# Redesigning a minibinder against an ABM domain-containing protein

The target was an ABM domain-containing protein from Burkholderiales.

Target sequence: MRVRSLLSLRVHPGQREAAAQAFARRRVLEECAEAIPGFLGGELMLSQDDPDLMYVSALWDGEASYRQWLASPVRAAQGPHLAIFLAQAPSSTLLEMAHSCNAPP

Starting binder: MSVEDLMVELLARARELAKKIRTKEDRREVVRFFKGGLKRVAEKMRAEGYSESHIAVILNYLNEELPLILQTAEEALAARQ

Co-folded model of the target and the binder:
Amino acid sequence: MRVRSLLSLRVHPGQREAAAQAFARRRVLEECAEAIPGFLGGELMLSQDDPDLMYVSALWDGEASYRQWLASPVRAAQGPHLAIFLAQAPSSTLLEMAHSCNAPP
Amino acid sequence: MSVEDLMVELLARARELAKKIRTKEDRREVVRFFKGGLKRVAEKMRAEGYSESHIAVILNYLNEELPLILQTAEEALAARQ
Repeated sequence: MRVRSLLSLRVHPGQREAAAQAFARRRVLEECAEAIPGFLGGELMLSQDDPDLMYVSALWDGEASYRQWLASPVRAAQGPHLAIFLAQAPSSTLLEMAHSCNAPP
Repeated sequence: MSVEDLMVELLARARELAKKIRTKEDRREVVRFFKGGLKRVAEKMRAEGYSESHIAVILNYLNEELPLILQTAEEALAARQ
């Protein structure tokens, strides 16, 4: 059963651009895709309403693939370079896909 | 060495030590090593002028990594009883 993880990241004021650049330069999502076969895709998203808030969304073929990522040494090696930007503990949740609808062609 | 590199080194070394856990005493030694590492990270951050609130966030981050590092060893020790 496919699941979506949503990670909420609050960064220090004025540092969101640097944090987003660090995320991209470290190839966080790309390394995840290379390391975890069940990773289906993801995005780093910047809040339009709060200049210090950003989110990471990722889609997984199941909870087991997400757990594999959490345990991954790849994730552990990249994490400190992003954690330095955090103003508070990140929050995360794992979501079951209960309903979806694509826009008509 | 940057704070980030020190953190990466701590996590990597703790993971290598955790792979070698065979007994509960081994596990306690890994935890002790890790807590010493937390102290070193905090000292480095203070020396570089980080606020105590920022340091607390980083130490919490590292503390949440430790259960993930120990997970396989915890399962193996439980199986051996």

Every structure and every effect on binding described here was computed, not measured in an experiment.

1. The starting binder served as the first template, the design a variant was built on and compared with. M7I changed a methionine in its helix 1 that lay against target P80. The variant showed greatly reduced predicted binding and was dropped. It could not be placed on the target with confidence, so its contacts were unknown. Isoleucine branches close to the backbone and may have fitted poorly where a flexible chain had been.

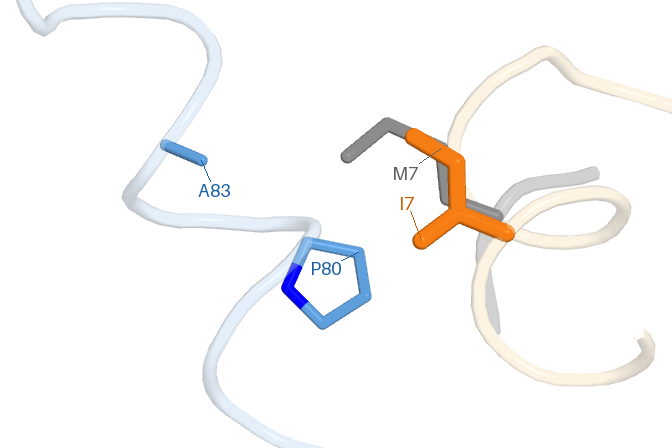
M7I near target P80 and A83, with the old side chain in gray, the new one in orange and target residues in blue. Only one of the repeated predictions is pictured each time, with dashes for its possible hydrogen bonds; a bond that most other predictions lack is treated as absent in the text.

2. E65Q altered a glutamate in binder helix 3 that formed a salt bridge with target R75. After this substitution, the predicted affinity was far lower, and the template kept E65. The glutamine made no lasting contact with the target. Because the two side chains are nearly the same size, the missing negative charge was the likely cause.

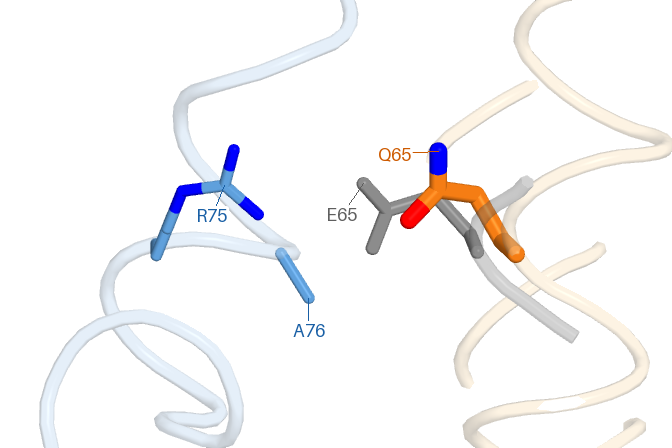
E65Q with target R75 and A76.

3. R40K replaced an arginine in binder helix 2 that had no stable contact with the target. In a word, the predicted effect was neutral, and R40 stayed. The lysine did not engage the target either, so trading one positive side chain for another probably went unnoticed at the interface.

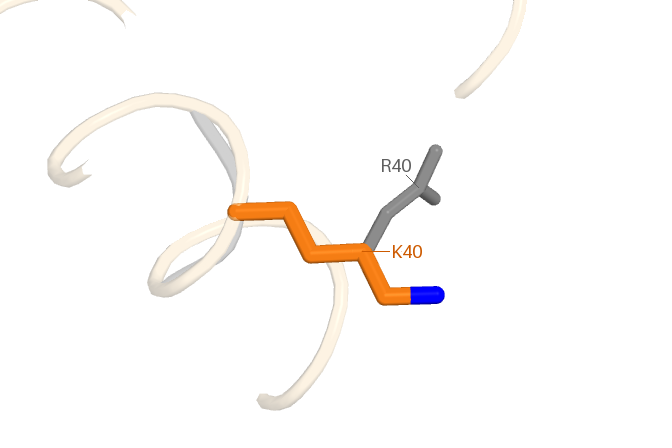
R40K, with no target residue close enough to draw.

4. V57M lengthened a valine in binder helix 3 that rested on the target loop at L86, A87 and Q88. In predicted binding, the advantage went to the template. Methionine still reached L86 and Q88 but lost A87, which suggested that the compact valine followed the shape of this loop better.

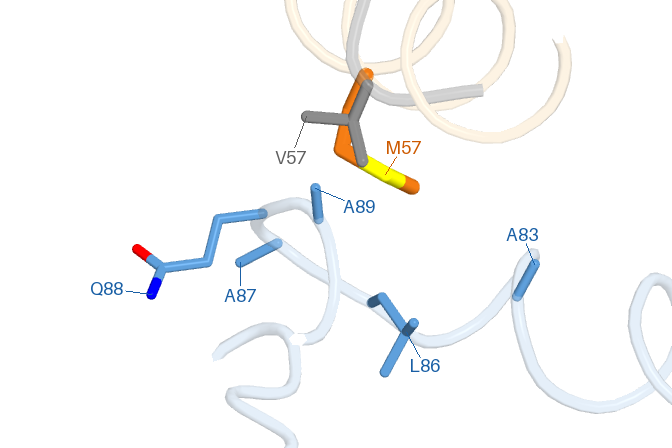
V57M beside target A83 and L86 through A89.

5. E4L put leucine in place of a glutamate in binder helix 1 that touched target P80, H81 and I84. Following the substitution, the binder was predicted to bind much more weakly, so the template stood. Leucine kept P80 and H81 but lost I84. Farther along the helix, binder V8 let go of target A77, and binder R15 lost both target P73 and a hydrogen bond to the backbone of target A71. The leucine may have shifted how the whole helix sat.

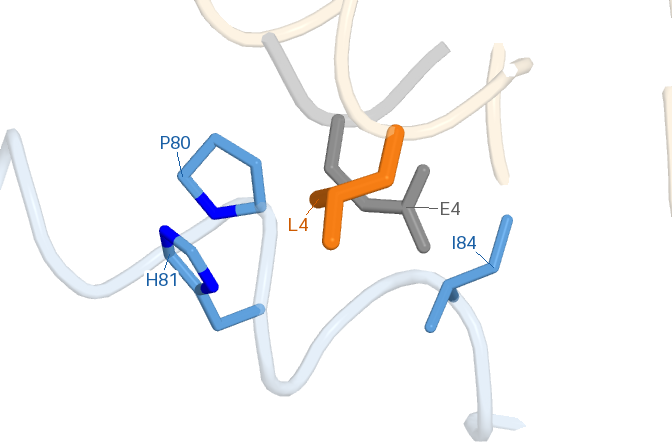
E4L with target P80, H81 and I84.

6. M7Q swapped the binder methionine on target P80 for a polar side chain of similar length. The variant showed reduced predicted binding and was not kept. Glutamine still touched P80, but an amide is probably a poorer partner for a nonpolar proline ring. Together with M7I, this suggested that the position needed both a hydrophobic side chain and a slender shape.

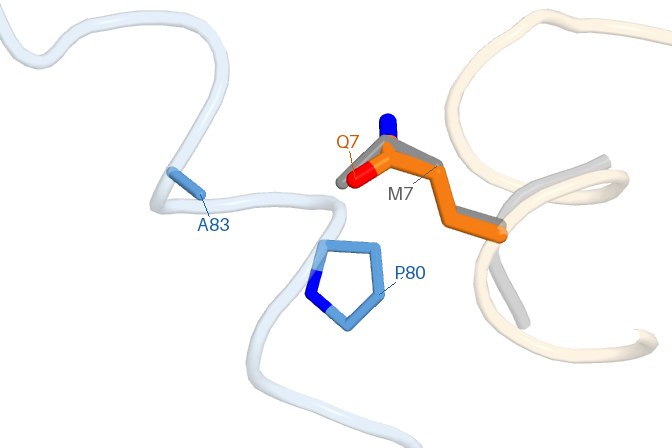
M7Q near target P80 and A83.

7. E64Q neutralized a glutamate in binder helix 3 that had no consistent partner on the target. Afterward, the predicted affinity was higher, and this variant became the template. Q64 formed a hydrogen bond to the backbone of target P90, while binder Y61 gained contact with that same proline and binder L68 with target L70. An amide can donate a hydrogen bond to a backbone carbonyl, which a charged glutamate cannot do, and this may have drawn helix 3 into a closer fit.

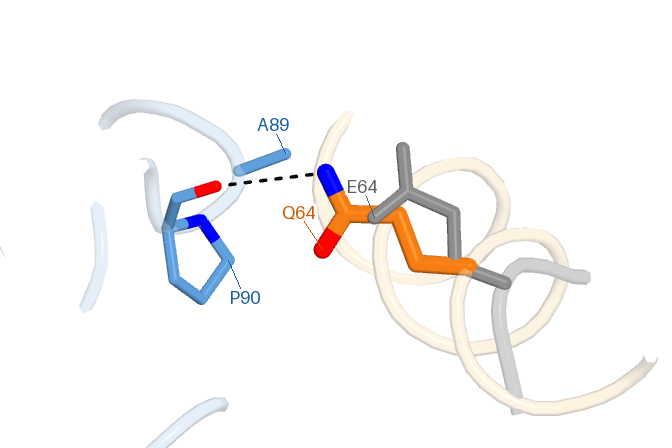
E64Q beside target A89 and P90.

8. V3I, N60Y, Y61E and Q64S came together. In binder helix 1, V3 grazed target I84. In helix 3, N60 touched target A89, Y61 spread across target G79, P80, A83 and P90, and Q64 bonded to the P90 backbone. The prediction, in short, was far worse, and all four were discarded. No reliable bound arrangement emerged. Replacing a broad aromatic contact with a charge was a plausible cause, but no single substitution could be blamed.

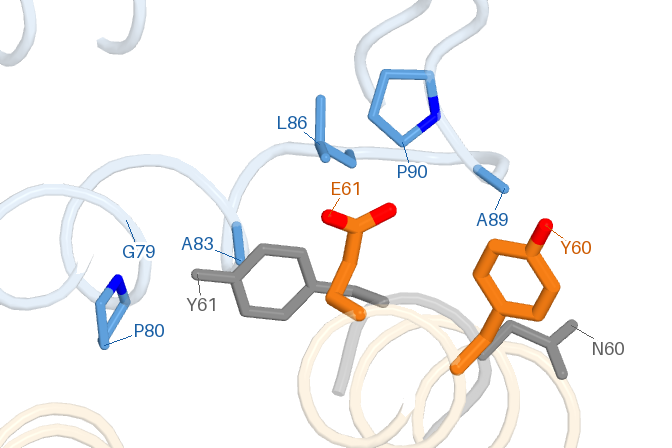
Y61E and N60Y among target G79, P80, A83, L86, A89 and P90.

9. I58R placed arginine in binder helix 3, where isoleucine lay against target A83 and I84. Between variant and template, predicted binding favored the template by a wide margin. Arginine held on to I84 but lost A83. Binder Y50 also parted from I84, binder H54 lost its hydrogen bond to the I84 backbone, and binder V57 left target L86. A long, charged side chain probably suited this nonpolar patch badly and unsettled its neighbors.

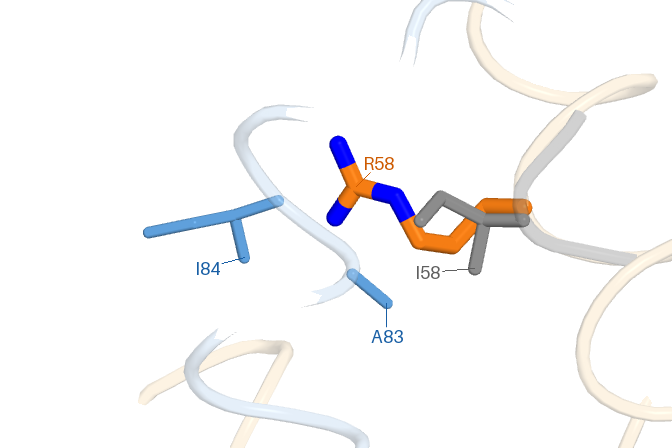
I58R with target A83 and I84.

10. Y50F, V57L, Q64N and E65A were combined. Y50, in a binder loop, touched target I84. In helix 3, V57 sat on target L86, A87 and Q88, Q64 bonded to the backbone of target P90, and E65 paired with target R75. Following these substitutions, the binder was expected to bind far more weakly, and none was kept. F50 still met I84, but L57 retained only A87, and neither N64 nor A65 held a contact. Binder R15 also lost target A71 and P73, and binder Y61 lost P90. Given E65Q, the missing salt bridge probably contributed, though its share could not be separated.

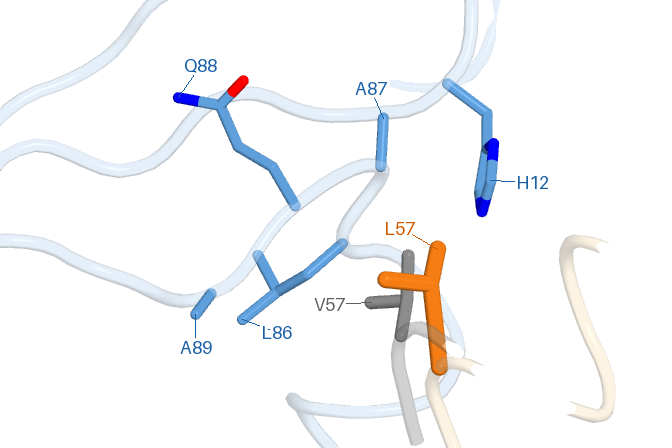
V57L near target H12 and L86 through A89.

11. E4K reversed the charge of the binder glutamate that met target P80, H81 and I84. The variant showed weaker predicted binding and was set aside. Lysine kept H81 and I84 but missed P80. Binder V8 lost target A77, and binder Y50 and I58 both lost I84. Since neutral leucine had also done badly, the positive charge was unlikely to be the whole story. Each replacement had given up part of the patch that glutamate covered.

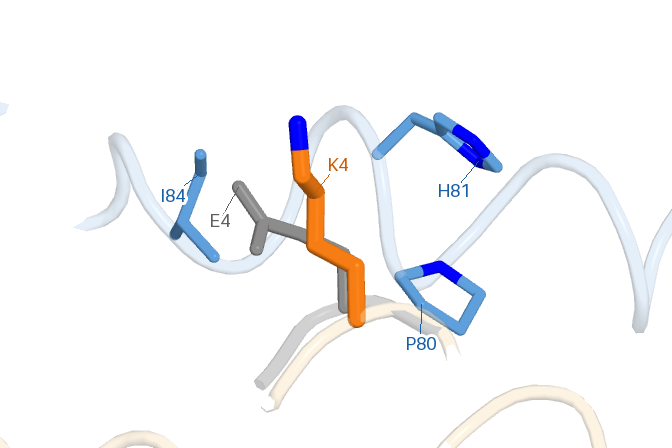
E4K with target P80, H81 and I84.

12. E4P and R15M in binder helix 1 arrived with L68I and T72H in helix 3. E4 touched target P80, H81 and I84, while R15 lay on target P73 and bonded to the backbone of target A71. L68 met target L70, and T72 had no regular partner. After these substitutions, the computed affinity was higher, and all four passed into the new template. P4 covered the same residues as the glutamate, M15 kept P73 without the hydrogen bond, I68 stayed on L70, and H72 reached A71. Binder L11 gained target A76, although binder Y50 and I58 lost I84. Proline is often tolerated in the first turn of a helix, and the added packing may have outweighed the losses, but the credit belonged to the set.

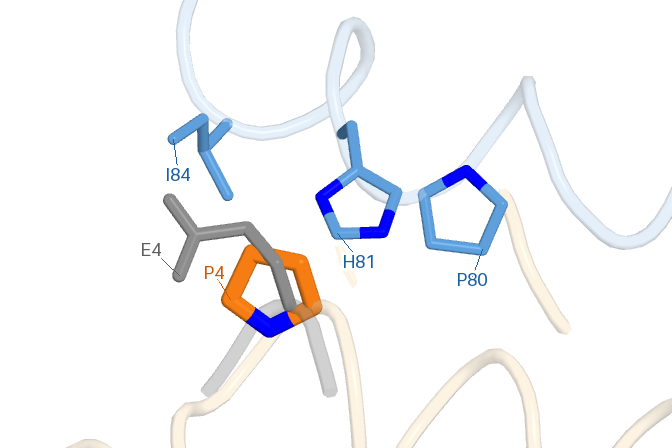
E4P with target P80, H81 and I84.

13. N60A trimmed an asparagine in binder helix 3 that, in this template, only brushed target A89. The predicted effect could be summed up as neutral, and N60 remained. Alanine brushed A89 too, so the amide apparently added little.

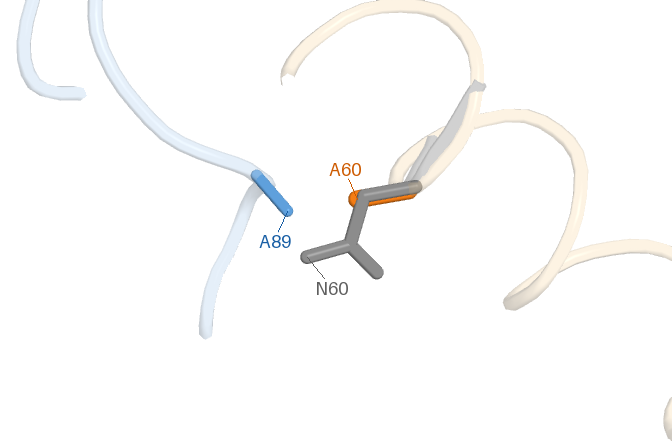
N60A beside target A89.

14. Y61R replaced the tyrosine in binder helix 3 that covered target G79, P80, A83 and P90. Compared on predicted binding, the template came out ahead and was retained. Of those contacts, arginine kept only P90, and its positive charge landed close to target R75. Both the lost aromatic surface and repulsion between like charges could have contributed.

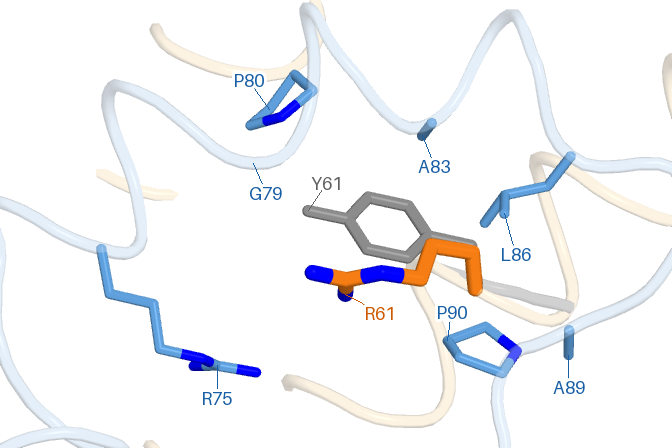
Y61R among target R75, G79, P80, A83 and P90.

15. L38Q put a polar side chain in place of a leucine in binder helix 2 that did not steadily touch the target. Following the substitution, the binder was predicted to bind about as strongly as before, and L38 stayed. Glutamine found no target partner either, consistent with this position lying outside the interface.

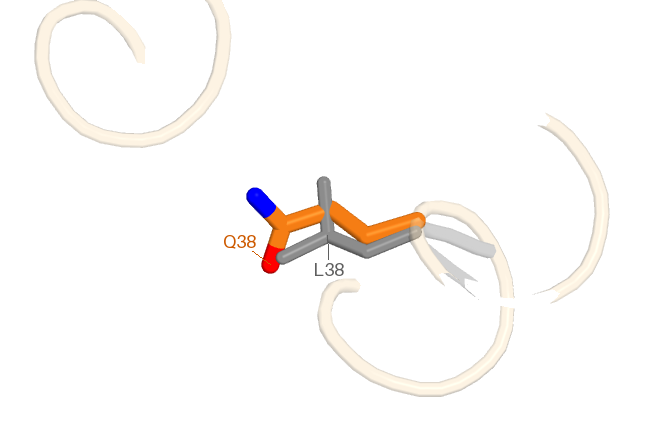
L38Q, with no target residue near enough to show.

16. H54E changed a histidine in binder helix 3 that leaned on target H12 and hydrogen-bonded to the backbone of target I84. The variant showed essentially unchanged predicted binding and was not adopted. Glutamate lost the hydrogen bond and only skimmed H12. The contacts did not explain the tie, though it suggested that those interactions carried little weight.

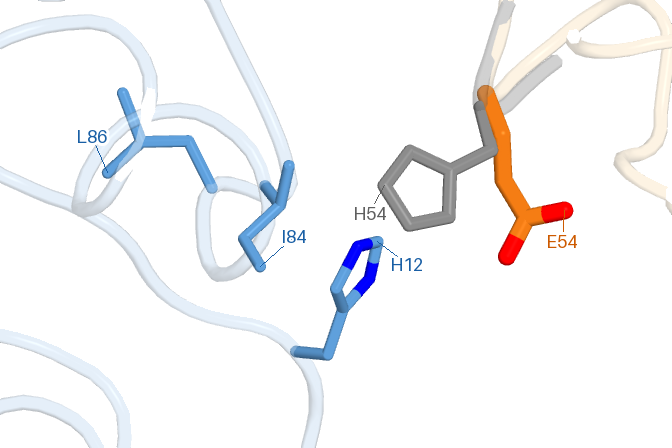
H54E near target H12, I84 and L86.

17. V31I slightly enlarged a valine in binder helix 2 that had no persistent target contact. After the substitution, the modelled affinity was about the same, and the template was unchanged. Isoleucine also stayed clear of the interface, which probably explained the result.

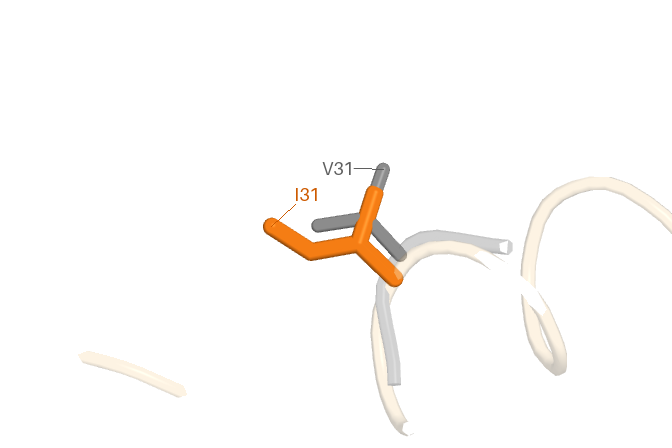
V31I, with no target residue close enough to appear.

The best design overall was variant 12, carrying E4P, R15M, E64Q, L68I and T72H. It was predicted to bind far better than the starting binder, and its interface was modelled with confidence.

Final binder: MSVPDLMVELLARAMELAKKIRTKEDRREVVRFFKGGLKRVAEKMRAEGYSESHIAVILNYLNQELPIILQHAEEALAARQ

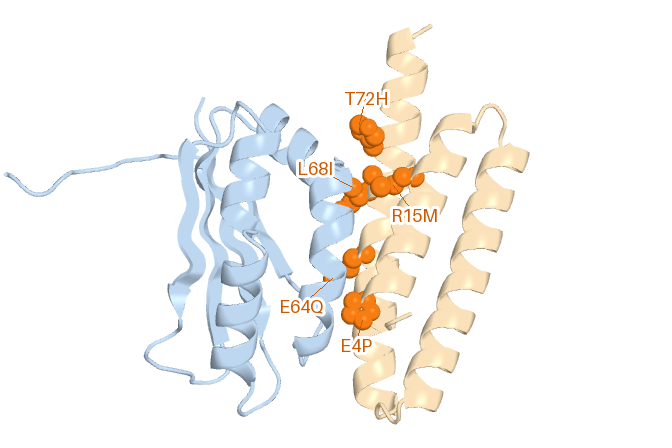
The final complex, with the target in pale blue, the binder in pale orange and the side chains that differ from the start as orange spheres.

The predictions favored a binder that laid helices 1 and 3 along the largely nonpolar target stretch from L70 to P90. On helix 1, binder P4, M7, V8 and L11 gathered around target P80. Position 7 did best with flexible, hydrophobic methionine, and the favored designs had a residue at position 4 that reached target P80, H81 and I84 together. Binder M15, I68 and H72 met target P73, L70 and A71, respectively, though they and P4 were supported only as a group.

On helix 3, the predictions favored a compact valine at 57 against the target loop, a nonpolar side chain at 58 against target A83, and an aromatic ring at 61 spanning target G79, P80, A83 and P90. Beside these, they favored a hydrogen bond donor at 64, glutamine, for the target P90 backbone, and a negative charge at 65 for target R75. The same glutamate-to-glutamine substitution had opposite effects at these neighbors, most likely because their partners differed.

Binder positions 31, 38, 40, 54 and 60 tolerated the single substitutions tried. The choices to avoid, by these predictions, were isoleucine or glutamine at 7, leucine or lysine at 4, methionine at 57, arginine at 58 or 61, and losing the charge at 65.